Engineer: The target is a heavy-metal-associated domain-containing protein from a Saprospiraceae bacterium.

Target sequence: MDFVVENIKCHGCVNSIKTGLFKIEGVEQVSIDLDSQTIHVDGNADPELIKKSLSGMGYPLLGDNNIIHKAKSYVSCAIGRLDTEAV

Starting binder sequence: PELDEENYSYDSVRDWVRRNAARILGTIERRKRAAGGKSPALDRLARDIRRDFDQAIREIRREERAAESQ

Every structure and outcome here is computed, and none is measured.

The first design puts Val13Ile/Arg31His into the binder's first helix. Val13 grazes the target's Ile68 and Ala71, while Arg31 packs against its Leu82 and hydrogen-bonds to that residue's backbone. What happens?

Analyst: The pair is predicted to be helpful and becomes the parent sequence. Ile13 settles against the target's Ile68, probably aided by its extra carbon. His31 trades Leu82 for Ala86, which the binder's Leu42 now also meets. Either substitution could be responsible.

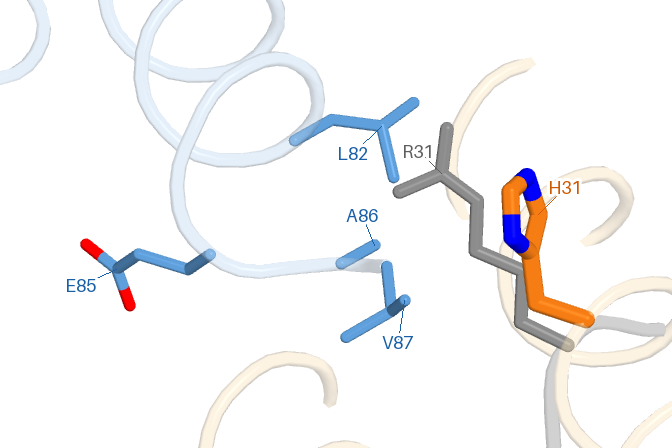
Arg31His near the target's Leu82 and Ala86, with the old side chain gray, the new one orange and target residues blue. Each close-up shows one of several predicted models, with close polar atoms joined by dashes; some don't hold up in repeat predictions, and the text doesn't count them.

Engineer: What about Arg23Thr/His31Phe? Arg23 brushes the target's Ile79, and His31 rests on its Ala86.

Analyst: That is predicted to be harmful. Thr23 has no steady contact. Phe31 reaches both Leu82 and Ala86, but the binder's Leu42 loses Ala86, so the greasier ring may be displacing a useful neighbor.

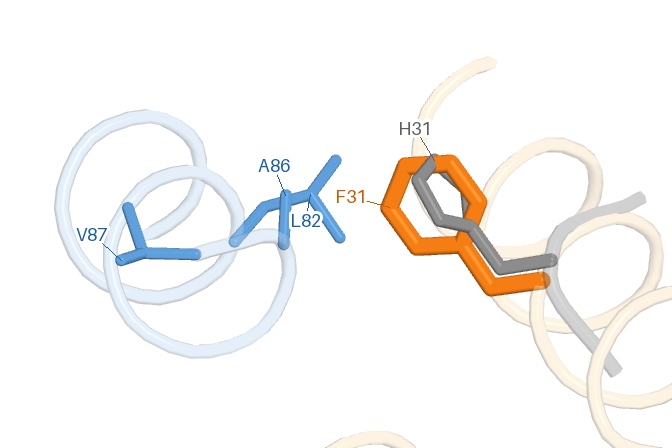
His31Phe beside the target's Leu82, Ala86 and Val87.

Engineer: Next is Leu3Pro/His31Arg/Leu45Val. Leu3, in the binder's opening loop, touches the target's Ile68. His31 touches Ala86, and Leu45, in the second helix, covers Arg81, Leu82 and Glu85.

Analyst: The predicted effect is harmful, despite some rearranged polar contacts. Pro3 keeps Ile68, and Arg31 returns to Leu82, but the shorter Val45 misses Leu82 and the binder's Leu42 leaves Ala86. Thinner packing at this end may be the cost.

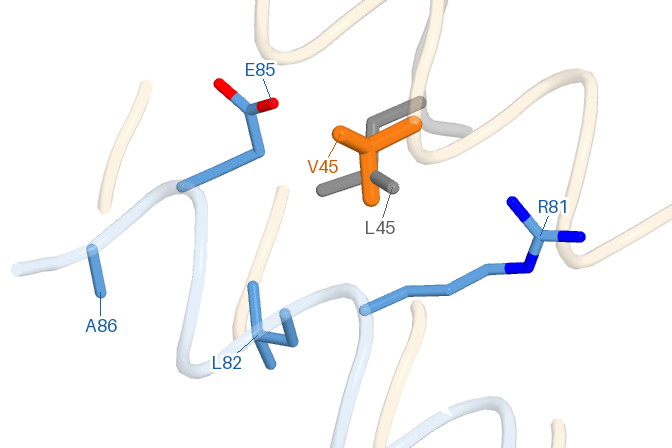
Leu45Val with the target's Arg81, Leu82, Glu85 and Ala86.

Engineer: And Ile13Leu/Phe53Ser? Ile13 sits on the target's Ile68, and Phe53 spans its Tyr74, Val75 and Ala78.

Analyst: Together they are predicted to be very harmful. Leu13 shifts to Ile67 and Ala71, and Ser53 retains only Tyr74. Replacing a large ring with a small polar group plausibly leaves a hydrophobic patch uncovered, though the shift at 13 could contribute.

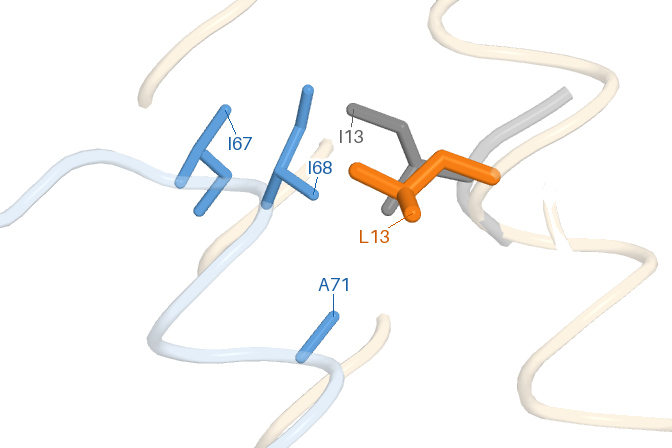
Ile13Leu among the target's Ile67, Ile68 and Ala71.

Engineer: How does Leu3Phe/Asn20Ser fare? Leu3 lies against the target's Ile68, and Asn20 against its Val75.

Analyst: It comes out as harmful in the prediction. Both new residues keep the same partners, so the contacts don't explain the result.

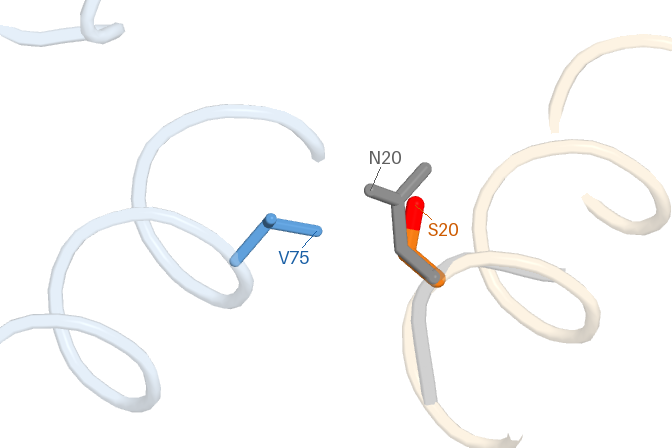
Asn20Ser next to the target's Val75.

Engineer: Take Ile28Tyr/Gln55Asn/Ala56Gly. Ile28 packs against the target's Leu82, and Gln55 and Ala56 against its Tyr74.

Analyst: This design is predicted to be severely harmful. Tyr28 and Gly56 only skim their partners, Asn55 has no steady contact, and the binder's Glu59 also loses Tyr74. New contacts elsewhere apparently don't compensate for these, and glycine may also loosen the helix.

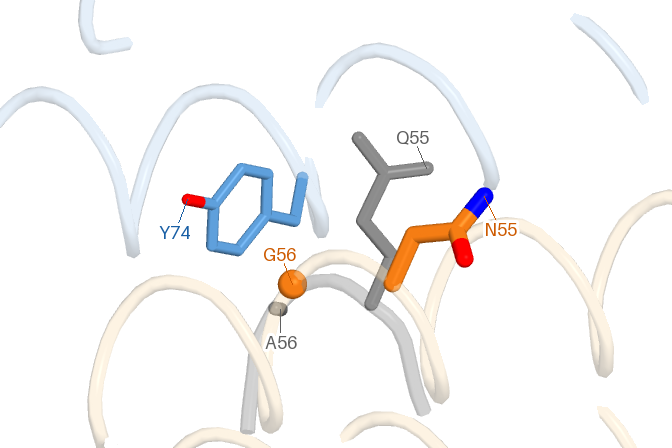
Ala56Gly and Gln55Asn beside the target's Tyr74.

Engineer: In the opening loop, Tyr8 leans on the target's Ile68, and the binder's Ser9 has no steady partner. What does Tyr8Ala/Ser9Thr do?

Analyst: It is predicted to be helpful, and both substitutions join the parent sequence. Ala8 hardly reaches Ile68, and Thr9 still has no steady partner. The contacts offer no explanation, though the tyrosine ring appears dispensable.

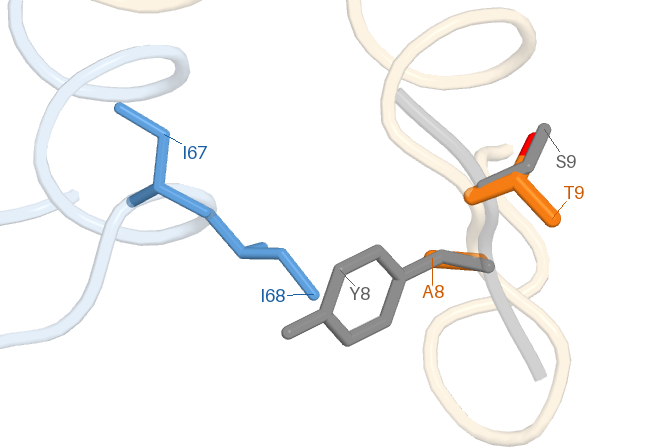
Tyr8Ala and Ser9Thr near the target's Ile67 and Ile68.

Engineer: What of Ile24Val/Ser39Gln? Ile24 meets the target's Ile79, while Ser39, in the loop between the binder's helices, makes no lasting contact.

Analyst: These are predicted to be harmless, with no real gain, so the parent sequence stays. Val24 lightly touches Ala78, Ile79 and Leu82, and Gln39 remains unengaged. The binder's Ile28 gains Leu82 as Leu45 loses it and Phe53 loses Tyr74, so the shifts may roughly cancel.

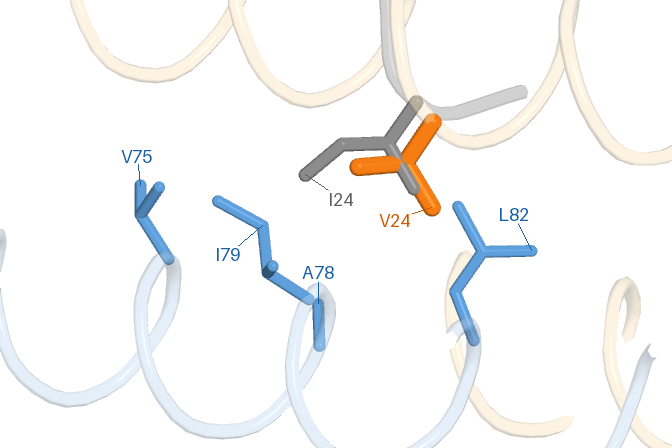
Ile24Val with the target's Val75, Ala78, Ile79 and Leu82.

Engineer: Then Ile24Trp/Asp52Trp, where Ile24 contacts the target's Ile79 and Asp52 just grazes its Tyr74?

Analyst: The prediction is that this is strongly harmful. Trp24 covers Ile79 and Leu82. Trp52 reaches the target's Lys9, Tyr74 and Cys77 and hydrogen-bonds to the Tyr74 backbone. However, the binder's Thr27 loses Leu82, and His31 and Leu42 lose Ala86. The bulky rings may lever that end away.

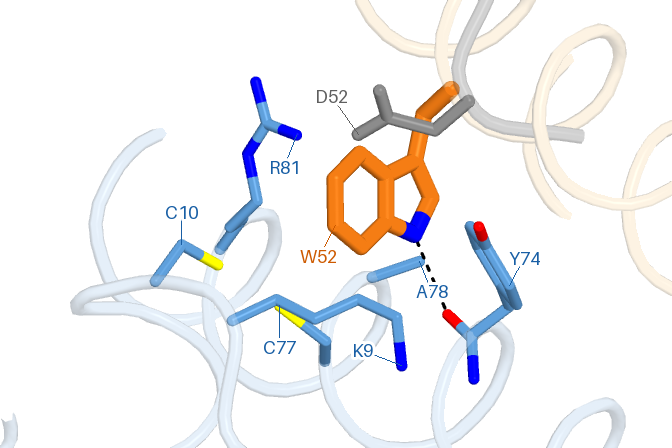
Asp52Trp near the target's Lys9, Tyr74 and Cys77.

Engineer: Consider Glu5Met/Trp16Tyr. Glu5 touches the target's Ile68 and forms a salt bridge with its Lys72, while Trp16 covers Ala71, Lys72 and Val75.

Analyst: The combination is predicted to be harmful. Met5 only brushes Ile68 and, being uncharged, cannot keep the salt bridge. Tyr16 holds Lys72 and Val75 but not Ala71. Either loss could matter.

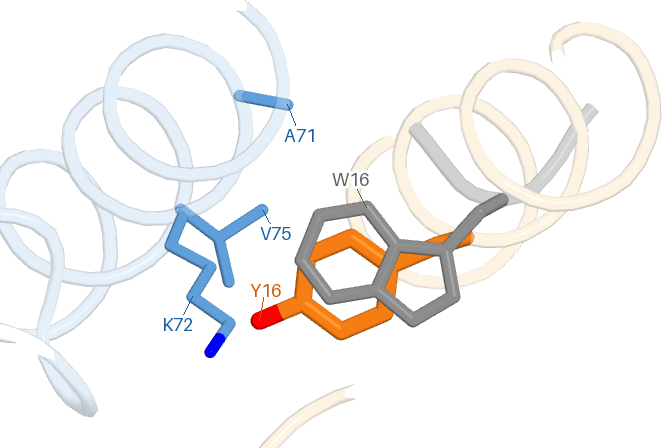
Trp16Tyr beside the target's Ala71, Lys72 and Val75.

Engineer: And Ile13Val/His31Lys/Gln55Glu? The old residues rest on the target's Ile68, Ala86 and Tyr74, respectively.

Analyst: A harmful change is predicted. Val13 makes only glancing contacts, Lys31 moves to Leu82, and Glu55 keeps Tyr74. The binder's Leu42 loses Ala86, as in each design that replaces His31, which suggests that histidine leaves it suitable room.

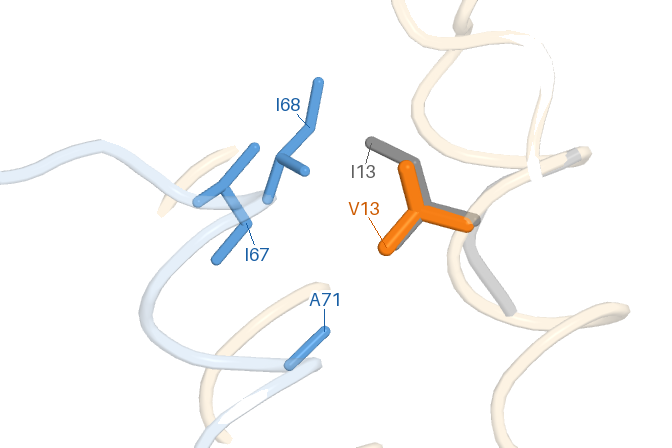
Ile13Val among the target's Ile67, Ile68 and Ala71.

Engineer: In the second helix, Ile49 packs against the target's Ala78 and Ile60 against its Ile67. What follows from Ile49Ala/Ile60Leu?

Analyst: They are predicted to be highly harmful. Leu60 keeps Ile67, but Ala49 has no steady contact, and the binder's Asp48 and Phe53 lose packing on Arg81 and Tyr74. A gap over the small Ala78 is a likely cause, though it isn't isolated.

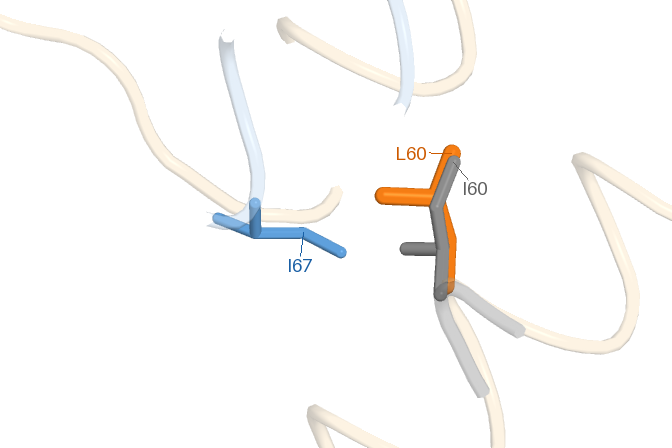
Ile60Leu next to the target's Ile67.

Engineer: How about Leu3Lys/Ile28Glu? Leu3 touches the target's Ile68, and Ile28 is now only lightly against its Leu82.

Analyst: This pair is predicted to be very harmful. Lys3 leaves Ile68, and although Glu28 packs against Leu82, the binder's Leu42, Asp48 and Gln55 lose packing contacts. Charged groups probably suit these hydrophobic partners poorly.

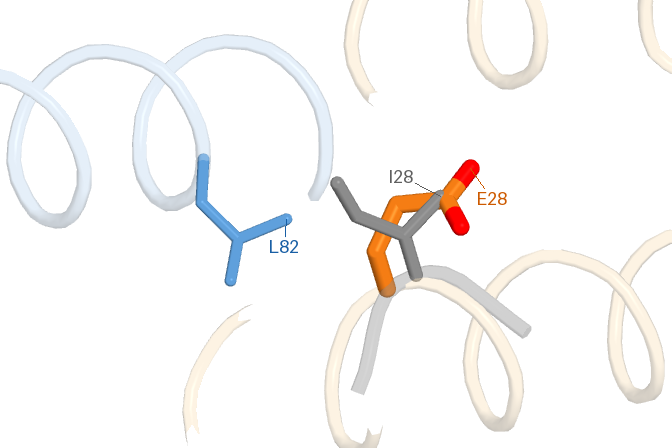
Ile28Glu beside the target's Leu82.

Engineer: Now Trp16Tyr/Ile49Leu/Glu63Asp. Trp16 covers the target's Ala71, Lys72 and Val75, Ile49 meets its Ala78, and Glu63 its Ile67.

Analyst: The trio is predicted to be helpful and enters the parent sequence. Tyr16 again gives up Ala71, while Leu49 and Asp63 keep their partners. The binder's Glu5, Ala8 and Val17 gain packing on Lys72, Ile68 and Ala71, perhaps outweighing losses at Leu45 and Phe53. No single substitution earns the credit, but Tyr16 is tolerated here, which casts suspicion on Glu5Met in the earlier pairing.

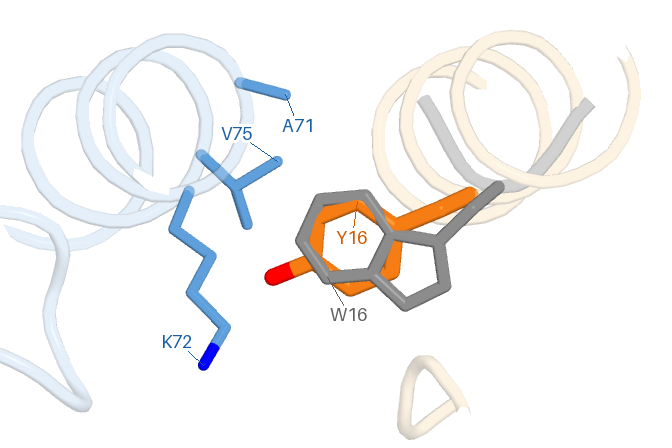
Trp16Tyr with the target's Ala71, Lys72 and Val75.

Engineer: What does Asp52Tyr/Ile60Trp give? Asp52 skims the target's Tyr74, and Ile60 sits on its Ile67.

Analyst: It is predicted to be severely harmful. Tyr52 reaches Tyr74 and Cys77, and Trp60 spreads over Ile67, Ala71 and Tyr74. Meanwhile, the binder's Glu5, Asp48 and Gln55 lose packing on Lys72, Arg81 and Tyr74. As with the two tryptophans, added bulk may disturb the existing fit.

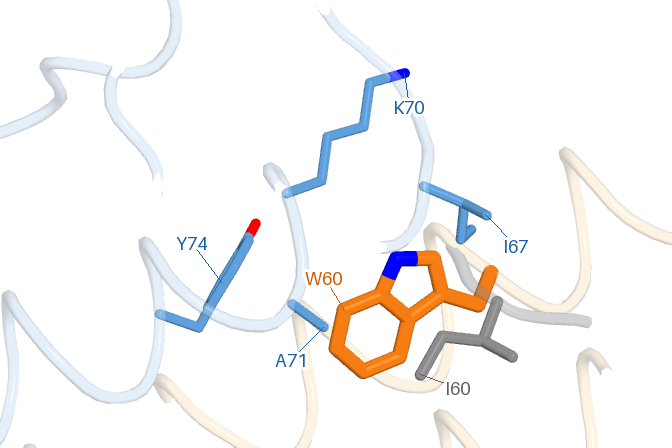
Ile60Trp near the target's Ile67, Lys70, Ala71 and Tyr74.

Engineer: And Leu45Ile/Phe53Val? Leu45 lies along the target's Arg81 and Glu85, and Phe53 on its Ala78.

Analyst: The predicted result is strongly harmful. Ile45 keeps only Glu85, Val53 has no steady contact, and the binder's Leu42, Leu49 and Gln55 lose partners too. Both new side chains branch close to the backbone, which may limit their reach and suit the helix less well.

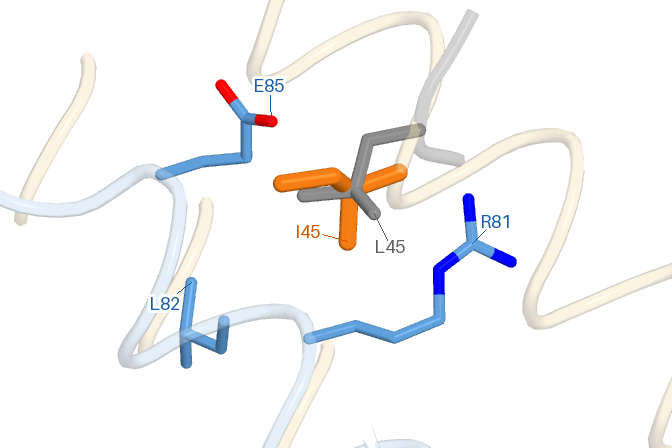
Leu45Ile with the target's Arg81, Leu82 and Glu85.

Engineer: What about Leu3Gln/Ile28Tyr/Gln55Gly? The old residues pack against the target's Ile68, Leu82 and Tyr74, respectively.

Analyst: That set is predicted to be very harmful. Gln3 merely brushes Lys72, Tyr28 scarcely meets Leu82, and Gly55 has no steady contact. The binder's Asp48 and Glu59 also lose packing on Arg81 and Tyr74. Weakening three separate patches probably adds up.

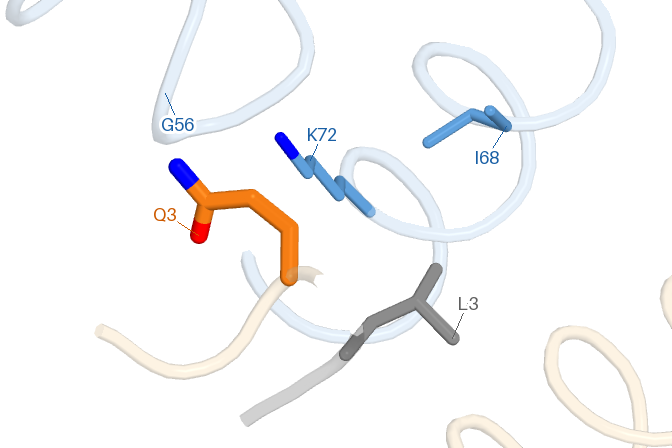
Leu3Gln near the target's Gly56, Ile68 and Lys72.

Engineer: Which design is best overall?

Analyst: The one carrying Tyr8Ala/Ser9Thr/Val13Ile/Trp16Tyr/Arg31His/Ile49Leu/Glu63Asp. It is predicted to be far better than the start, with a confidently modelled interface.

Final binder sequence: PELDEENATYDSIRDYVRRNAARILGTIERHKRAAGGKSPALDRLARDLRRDFDQAIREIRRDERAAESQ

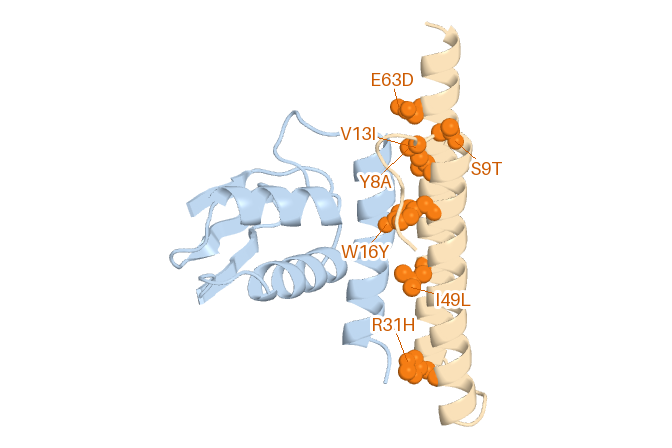
The final complex, with the target pale blue, the binder pale orange and side chains that differ from the start as orange spheres.

Engineer: So what does this target want from a binder?

Analyst: The predictions favor medium-sized hydrophobic side chains along the target's helical face from Ile67 to Ala86. The binder's Leu3 and Ile13 cover Ile68, Ile60 covers Ile67, Val17 meets Ala71, and Ile24 and Ile28 take Ile79 and Leu82. Leu49 and Phe53 cover Ala78, an aromatic at 16 lies over Lys72 and Val75, and His31 and Leu42 share Ala86.

They also favor keeping the binder's acidic Glu5 and Asp48 opposite the target's Lys72 and Arg81, Leu45 along Arg81 and Glu85, and Gln55, Ala56 and Glu59 around Tyr74.

They disfavor small residues at binder positions 49 and 53, charge or tyrosine at 28, replacing Leu3 or His31, glycine at 55 or 56, and large rings at 24, 52 and 60. Because these substitutions all come in combinations, each preference is an inference, but extra contacts alone do not make a better predicted design.